The chemical problem at this site was to cover a hydrophobic stretch of helix, presenting proline, leucine and tryptophan, while accommodating the charged side chains around it. The target was a winged helix-turn-helix transcriptional regulator from Burkholderiales, and the binder a 65-residue minibinder. All structures and mutational effects described here were predicted by computation, not measured.

Target sequence: MARARREIFDVEKALTFQVGVLSNLISRPFYAQMGRYTGMTLNDWRLMLVIACRPGLSQREIIHATGLNKTTVSRSLRVLKKYVRLETHPDDNRKQAVFLTPEGWAKYDESLPALLWRQELLTQALSPEELRQFRKTLTRLIASARHWADMPEEDAKA

Starting binder: MSEELEEITEYYELVSRVFERLKKKLKEKGEGKWTEMDRENLEMMKKAYEHVKKRYEKAIREAAQ

Predicted complex (target, then binder):
Amino acid sequence: MARARREIFDVEKALTFQVGVLSNLISRPFYAQMGRYTGMTLNDWRLMLVIACRPGLSQREIIHATGLNKTTVSRSLRVLKKYVRLETHPDDNRKQAVFLTPEGWAKYDESLPALLWRQELLTQALSPEELRQFRKTLTRLIASARHWADMPEEDAKA
Amino acid sequence: MSEELEEITEYYELVSRVFERLKKKLKEKGEGKWTEMDRENLEMMKKAYEHVKKRYEKAIREAAQ
């Protein structure tokens, strides 16, 4: 009995897979240490970091800044309710502006040592020039992905 | 001052302030009350500070030449 031959995609060489591997490796030590002590997920911390950096963002702006989907952001905001507060957005009464509470700022401060050290660990493998080029290339890929990640599935299949 | 030197200078200043605030907070807490997380944070912050300091000092030396 003959089997149909399969075309095998070499996933370990695919850039999309490699970006995922890098993301997982960056995340695991942070999770093992900070997540264990706080009970927060990495996405919860990412929201807090973005809110700390840019207080007053709307939920849509947070979705845009983080690249996370709406469901994930909404869930994280509910989980973080002690650490975030919502106000009527100054530009649109139907929007909510998001800020850290004092408790949220305390948790942000607790996260900084791990964040800063992980940043140094990641970048030590690169020269200053390699890092500059990588940032430029990464920025371009993120901008490109924003265009097609939001496309309806019907258009993506066409 | 180049934009690269300006950026590393600002980053070094930030990292320095974070480290000083952590040390002050832990001193006020008292070592007998430090948690495991406090100890890990102090260690990571020391490493981050020393690494950034070396990068800053190198950038300063190169800018002076």

The binder's second helix laid Met44, Met45 and Ala48 across the target's Pro113, Ala114, Leu116 and Trp117. On either side, binder Asn41 hydrogen-bonded to the backbone of target Glu110, and binder Arg55 paired with target Glu120. The first helix leaned mainly on target Leu116.

The first mutant was Glu4Leu/Met37Ile/Met44Phe. Glu4 had grazed target Arg132, Met37 had touched target Met34, Tyr37 and Glu110, and Met44 had covered target Pro113, Ala114 and Trp117. As modeled, the combination appeared to enhance binding, and it became the current lead. Leu4 reached target Pro128, Ile37 let go of target Met34, and binder Glu3 and Glu7 gained salt bridges to target Arg132. Phe44 kept the methionine's partners, which a flat ring may suit better, though its contribution was not isolated.

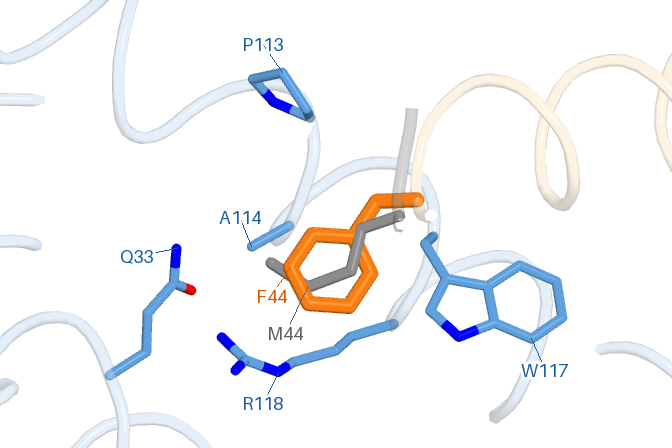
Met44Phe beside target Pro113, Ala114 and Trp117, with the old side chain gray, the new one orange and the target blue. Only one of the repeated predictions is pictured each time, with dashes for its possible hydrogen bonds; some don't hold up in repeat predictions, and the text doesn't count them.

In Glu36Tyr/Ala48Phe, the glutamate had lacked a regular partner, while the alanine had rested on target Leu116 and Trp117. Predicted binding was much weaker than the current lead's. Tyr36 engaged target Arg36 and Tyr37, and Phe48 added target Glu120, but binder Val18 and Met45 both lost target Leu116. The large ring at 48 may have propped the surfaces apart.

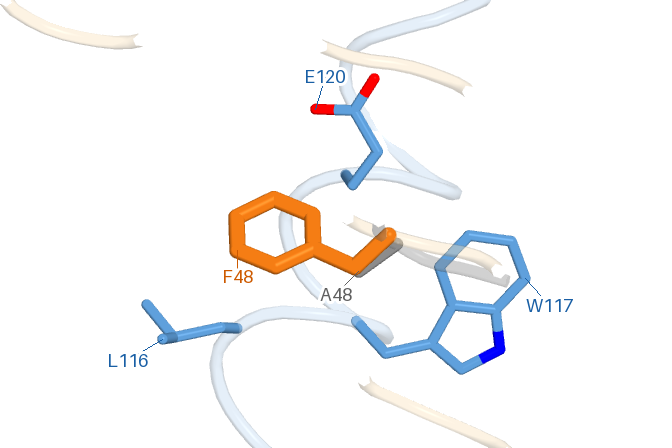
Ala48Phe with target Leu116, Trp117 and Glu120.

Phe44Lys/His51Ile replaced the ring on the hydrophobic patch and a histidine touching target Trp117, Glu120 and Gln124. It yielded a far looser binder in the prediction. Lys44 hydrogen-bonded to target Gln33 but left Pro113, and Ile51 retained only target Trp117. The new polar contact apparently could not repay the lost packing.

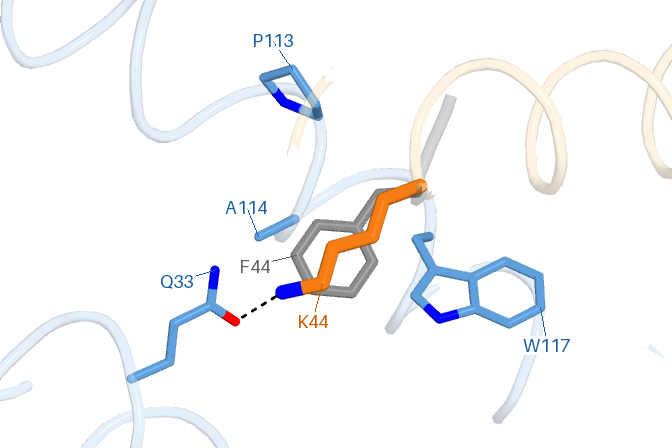
Phe44Lys with target Gln33, Pro113, Ala114 and Trp117.

Glu7Asp/Lys25Leu altered a salt-bridge partner of target Arg132 and a lysine with no persistent contact. Versus the current lead, this mutant was predicted to be the weaker binder. Asp7 kept the bridge and Leu25 found no partner, so the contacts did not explain the decline.

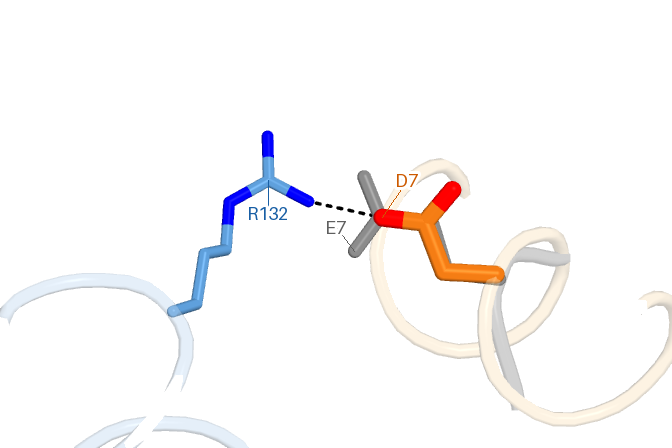
Glu7Asp with target Arg132.

Next came Leu4Ile/Phe44Tyr, at the leucine on target Pro128 and the ring over target Pro113, Ala114 and Trp117. Modeled binding appeared essentially unaffected, and the current lead was retained. Ile4 moved to target Glu129 and Arg132, while Tyr44 reproduced the phenylalanine's contacts, suggesting that the patch tolerated an added hydroxyl.

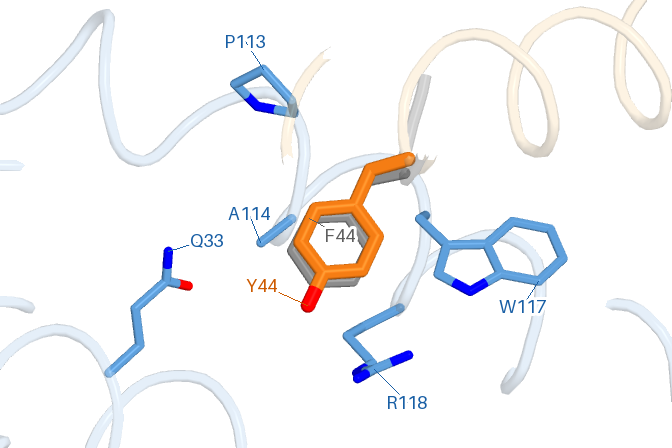
Phe44Tyr with target Pro113, Ala114 and Trp117.

In Glu3Lys/Ile8Leu/Arg21Gln, Glu3 had paired with target Arg132, Ile8 had touched target Pro128, and Arg21 had no stable partner in the current lead. Computed binding was much weaker. The binder shifted, and none of the new residues held a contact. Placing a lysine near the target's arginine plausibly turned attraction into repulsion.

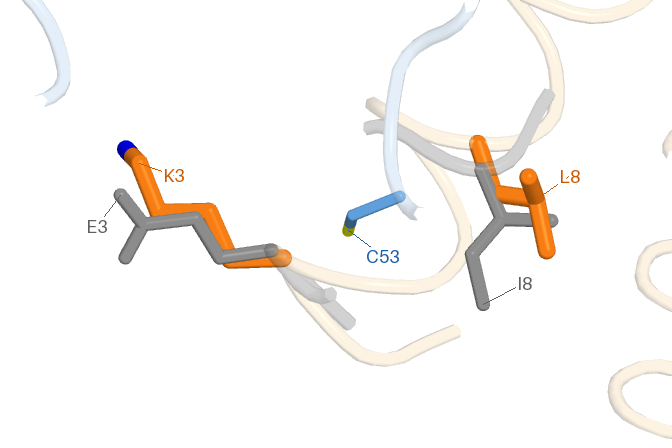
Glu3Lys/Ile8Leu with target Cys53, the old binder superimposed on the new pose.

Leu4Ala/Val18Ile/Lys47Arg changed residues lying, respectively, on target Pro128, on Leu112 and Leu116, and on Trp117. It yielded a much looser predicted binder. Ile18 and Arg47 kept those partners, but Ala4 only brushed target Arg132, and binder Glu7 and Ile8 lost their salt bridge and packing, respectively. Trimming the leucine may have loosened that end of the helix.

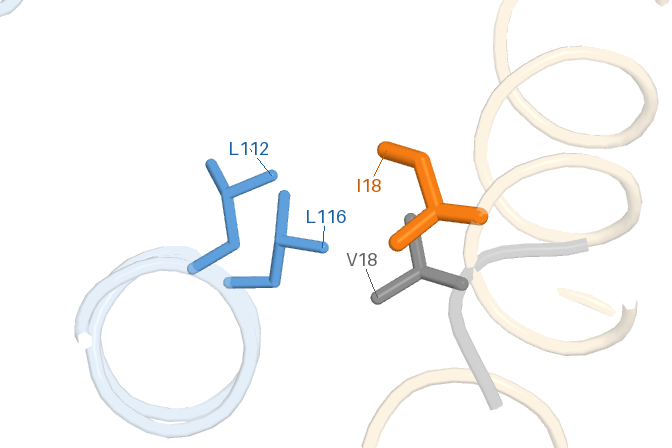
Val18Ile with target Leu112 and Leu116.

Leu22Val/Asn41Phe replaced a leucine at the fringe of target Pro113 and the asparagine bonded to the backbone of target Glu110. Against the current lead, it was expected to bind far more weakly. The complex could not be placed reliably, so its contacts were unknown, but phenylalanine cannot supply that hydrogen bond and may have been too bulky.

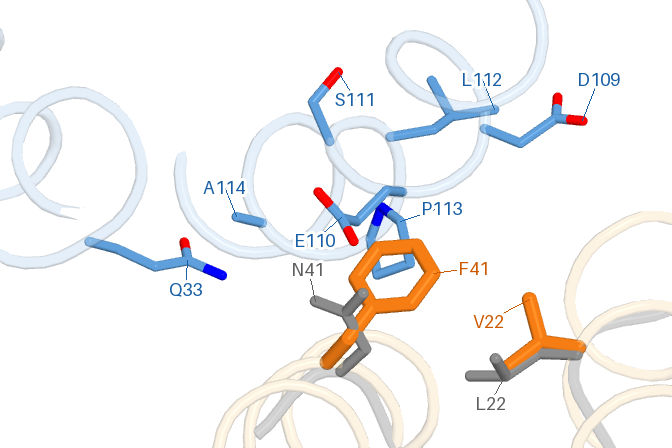
Leu22Val/Asn41Phe overlaid on the earlier pose, with target Glu110, Leu112 and Pro113.

In Leu14Phe/Ala48Val, the leucine had made no lasting contact, and the alanine had sat on target Leu116 and Trp117. The pair appeared to enhance modeled binding and was carried forward as the current lead. Phe14 reached target Leu116 and Val48 added target Glu120, contacts that binder Val18 and Val52 respectively gave up. Valine perhaps filled a space that phenylalanine had overfilled, though either mutation could have supplied the gain.

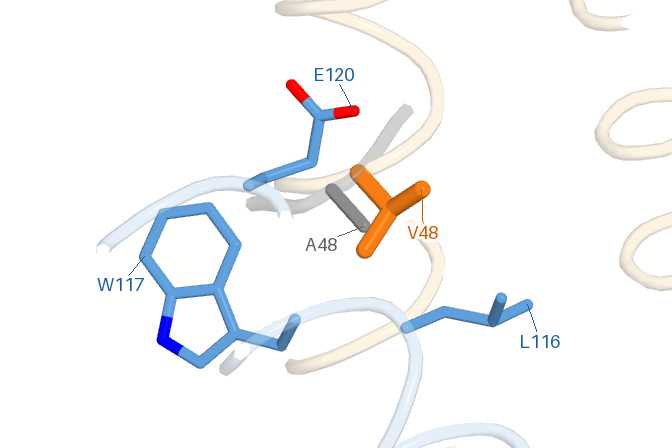
Ala48Val with target Leu116, Trp117 and Glu120.

Glu40Gln/Asn41His changed an acid paired with target Arg36 and the asparagine bonded to target Glu110. Binding afterward was predicted to be much weaker. Gln40 had no consistent partner, and His41 touched target Pro113 without the backbone hydrogen bond. Losing these neighboring polar anchors was the likely cost.

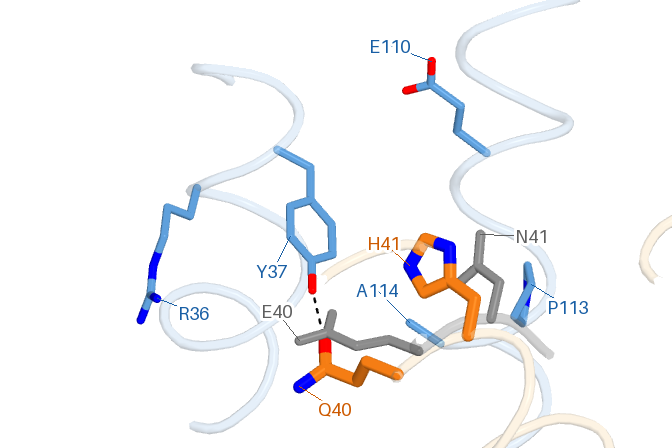
Glu40Gln/Asn41His with target Arg36, Glu110 and Pro113.

Ile8Phe/Lys47Ile/Val48Trp involved the isoleucine on target Pro128, the lysine on target Trp117, and the valine among target Leu116, Trp117 and Glu120. It yielded a far looser computed binder, with no dependable binding geometry. Crowding by tryptophan would be consistent with the earlier phenylalanine at 48.

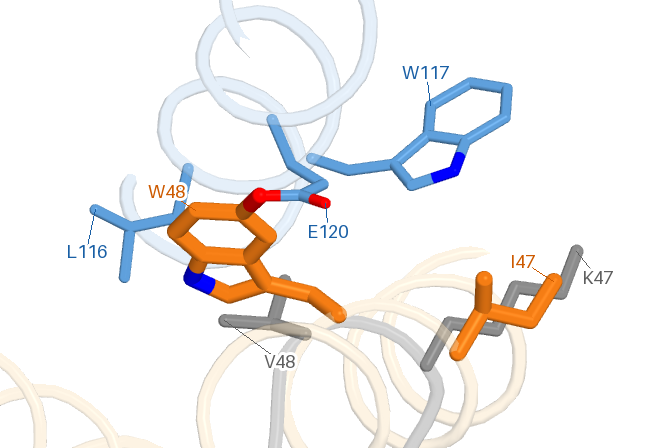
Lys47Ile/Val48Trp with target Leu116, Trp117 and Glu120.

Leu4Glu/Phe44Met/Val48Ala restored three starting residues. Leu4 had by now been touching target Pro128, Glu129 and Arg132, while Phe44 and Val48 both met target Trp117. Versus the current lead, this was the weaker predicted binder. Glu4 bridged to target Arg132, but binder Glu3 and Glu7 lost their bridges, so the acids may have competed. Met44 kept the ring's partners, and Ala48 fell short of target Glu120.

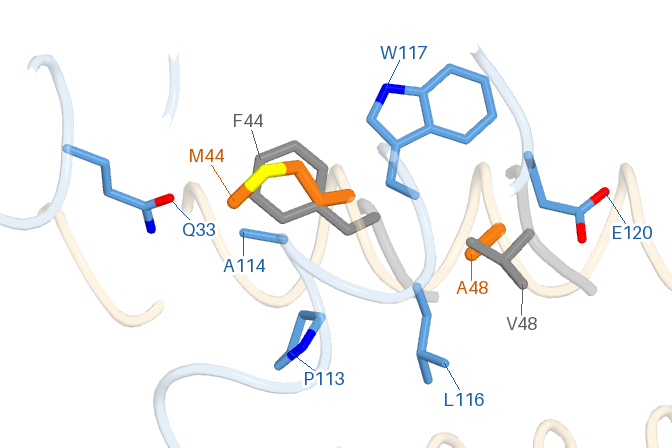
Phe44Met/Val48Ala with target Pro113, Leu116, Trp117 and Glu120.

In Glu7Asp/Met45Tyr/Val48Lys, the acid had paired with target Arg132, the methionine had covered target Pro113 and Leu116, and the valine had adjoined target Trp117. The modeled changes appeared to impair binding severely, leaving no trustworthy complex. A buried charge at 48 or extra bulk at 45 could have been responsible.

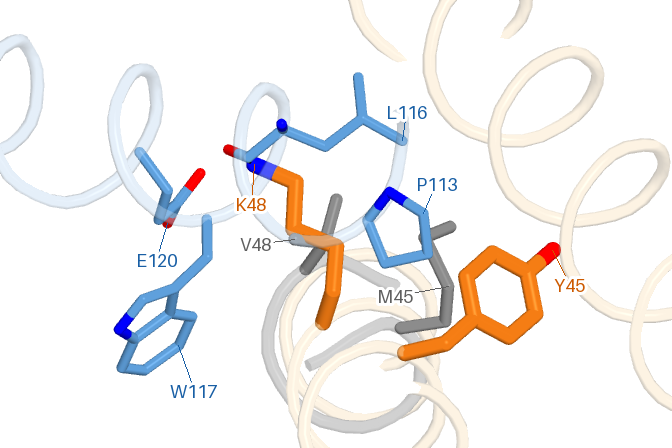
Met45Tyr/Val48Lys with target Pro113, Leu116, Trp117 and Glu120.

Asn41Val/Arg55Tyr replaced the polar partners of target Glu110 and Glu120. Computed binding was much weaker. Val41 lay against target Glu110 and Pro113, and Tyr55 kept the arginine's contact with target Pro128, but their predecessors' hydrogen bond and salt bridge were gone. Packing alone seemed a poor substitute.

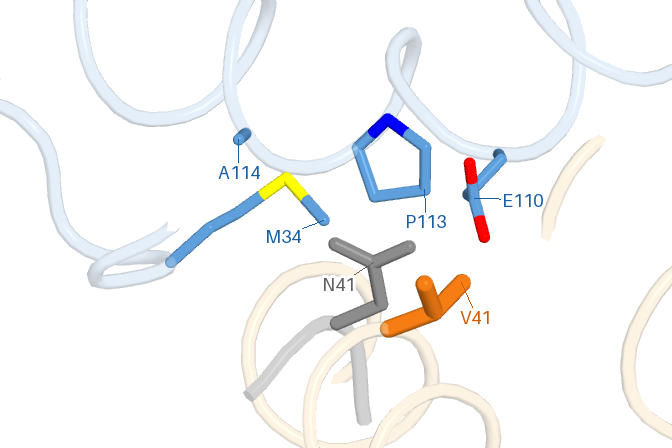
Asn41Val with target Met34, Glu110, Pro113 and Ala114.

In Leu4Glu/Leu22Ala/Lys47Arg, Leu4 had met target Pro128, Glu129 and Arg132, Leu22 had no regular target partner, and Lys47 had lain along target Trp117. The mutations yielded a far looser predicted binder whose placement was uncertain. No contacts could be read, although shrinking Leu22 might have disturbed the binder's own packing.

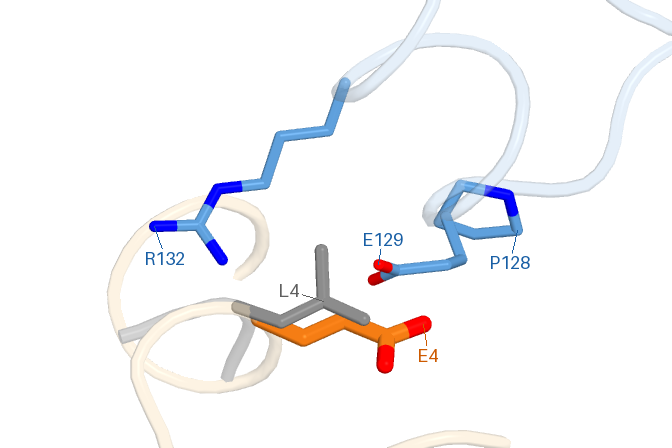
Leu4Glu overlaid on the earlier pose, with target Pro128, Glu129 and Arg132.

Glu7Gln/Arg55Leu exchanged the residues paired with target Arg132 and Glu120. Compared with the current lead, it was expected to be much the weaker binder, and no convincing arrangement emerged. Neither neutral replacement can form a salt bridge, suggesting that one or both charges helped position the helices.

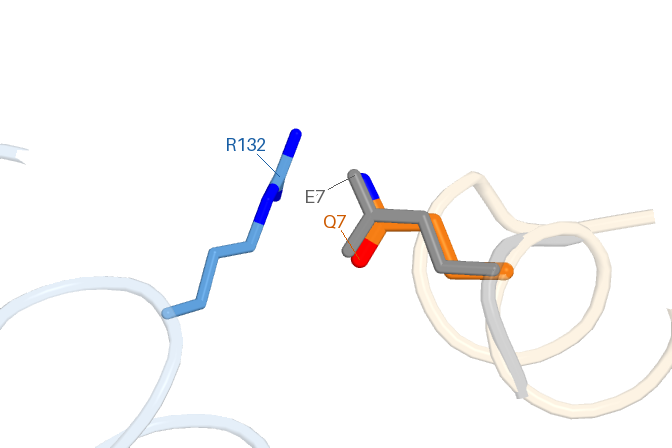
Glu7Gln overlaid on the earlier pose, with target Arg132.

Asn41Gln/Phe44Gln/His51Arg altered the asparagine on target Glu110, the ring over target Pro113, and the histidine against target Trp117 and Glu120. As modeled, it appeared to impair binding. Gln41 preserved the backbone hydrogen bond, perhaps explaining why the decline was milder than in other mutants at 41. Gln44 lost target Pro113, and Arg51 traded target Glu120 for a hydrogen bond to target Gln124.

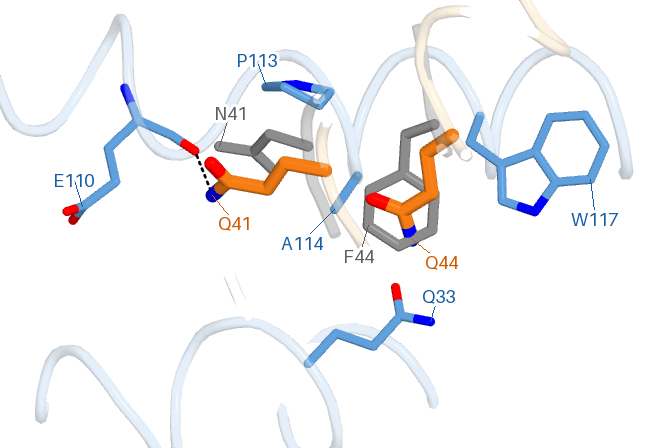
Asn41Gln/Phe44Gln with target Glu110, Pro113, Ala114 and Trp117.

In Glu3Leu/Ile8Asn/Val52Phe, the old residues had respectively bridged to target Arg132, rested on Pro128 and skimmed Glu120. Predicted binding was much weaker, with no well-defined complex. Lost charge, lost hydrophobic surface and added bulk were all possible causes.

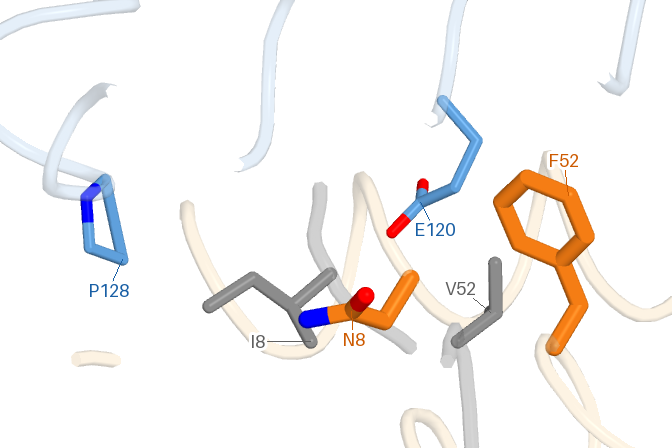
Ile8Asn/Val52Phe with target Glu120 and Pro128.

Leu4Phe/Glu7Lys/Phe44His changed the leucine and acid beside target Arg132, together with the ring on target Pro113, Ala114 and Trp117. It yielded a far looser computed binder that could not be positioned with confidence. Charge reversal beside the arginine was a reasonable suspect, as was the more polar ring at 44.

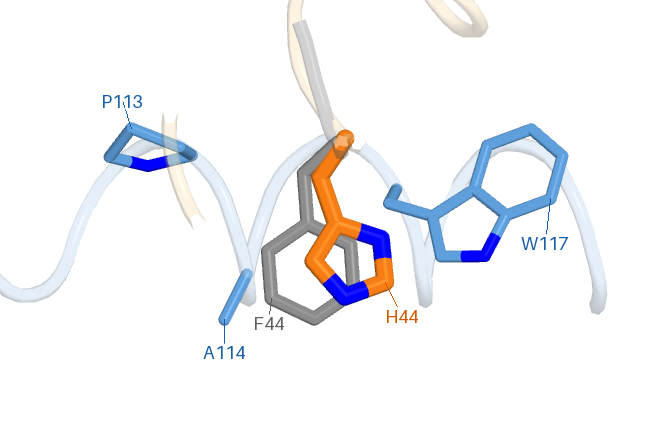
Phe44His overlaid on the earlier pose, with target Pro113, Ala114 and Trp117.

The best design overall was therefore Glu4Leu/Leu14Phe/Met37Ile/Met44Phe/Ala48Val, which had a confidently modeled interface and was predicted to bind far better than the starting sequence.

Final binder: MSELLEEITEYYEFVSRVFERLKKKLKEKGEGKWTEIDRENLEFMKKVYEHVKKRYEKAIREAAQ

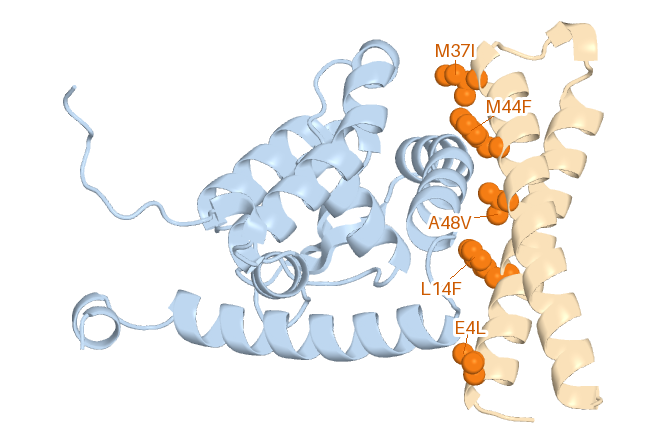
The final complex, with the target pale blue, the binder pale orange and side chains that differ from the start as orange spheres.

Because the mutations came in groups, the preferences at single positions remained inferences. At the center, the predictions favored closely fitted hydrophobic cover for target Pro113, Ala114, Leu116 and Trp117: phenylalanine or tyrosine at binder position 44, methionine at 45, and a compact valine at 48 accompanied by phenylalanine at 14. Near target Pro128, they favored leucine or isoleucine at binder position 4 and the original isoleucine at 8.

Around that core, they favored keeping the binder's polar anchors: Asn41 for the backbone of target Glu110, Glu40 for target Arg36, Arg55 for target Glu120, and Glu3 and Glu7 for target Arg132. They argued against large or charged residues at 48, strongly polar ones at 44, side chains at 41 that gave up the hydrogen bond, and positive charge facing target Arg132.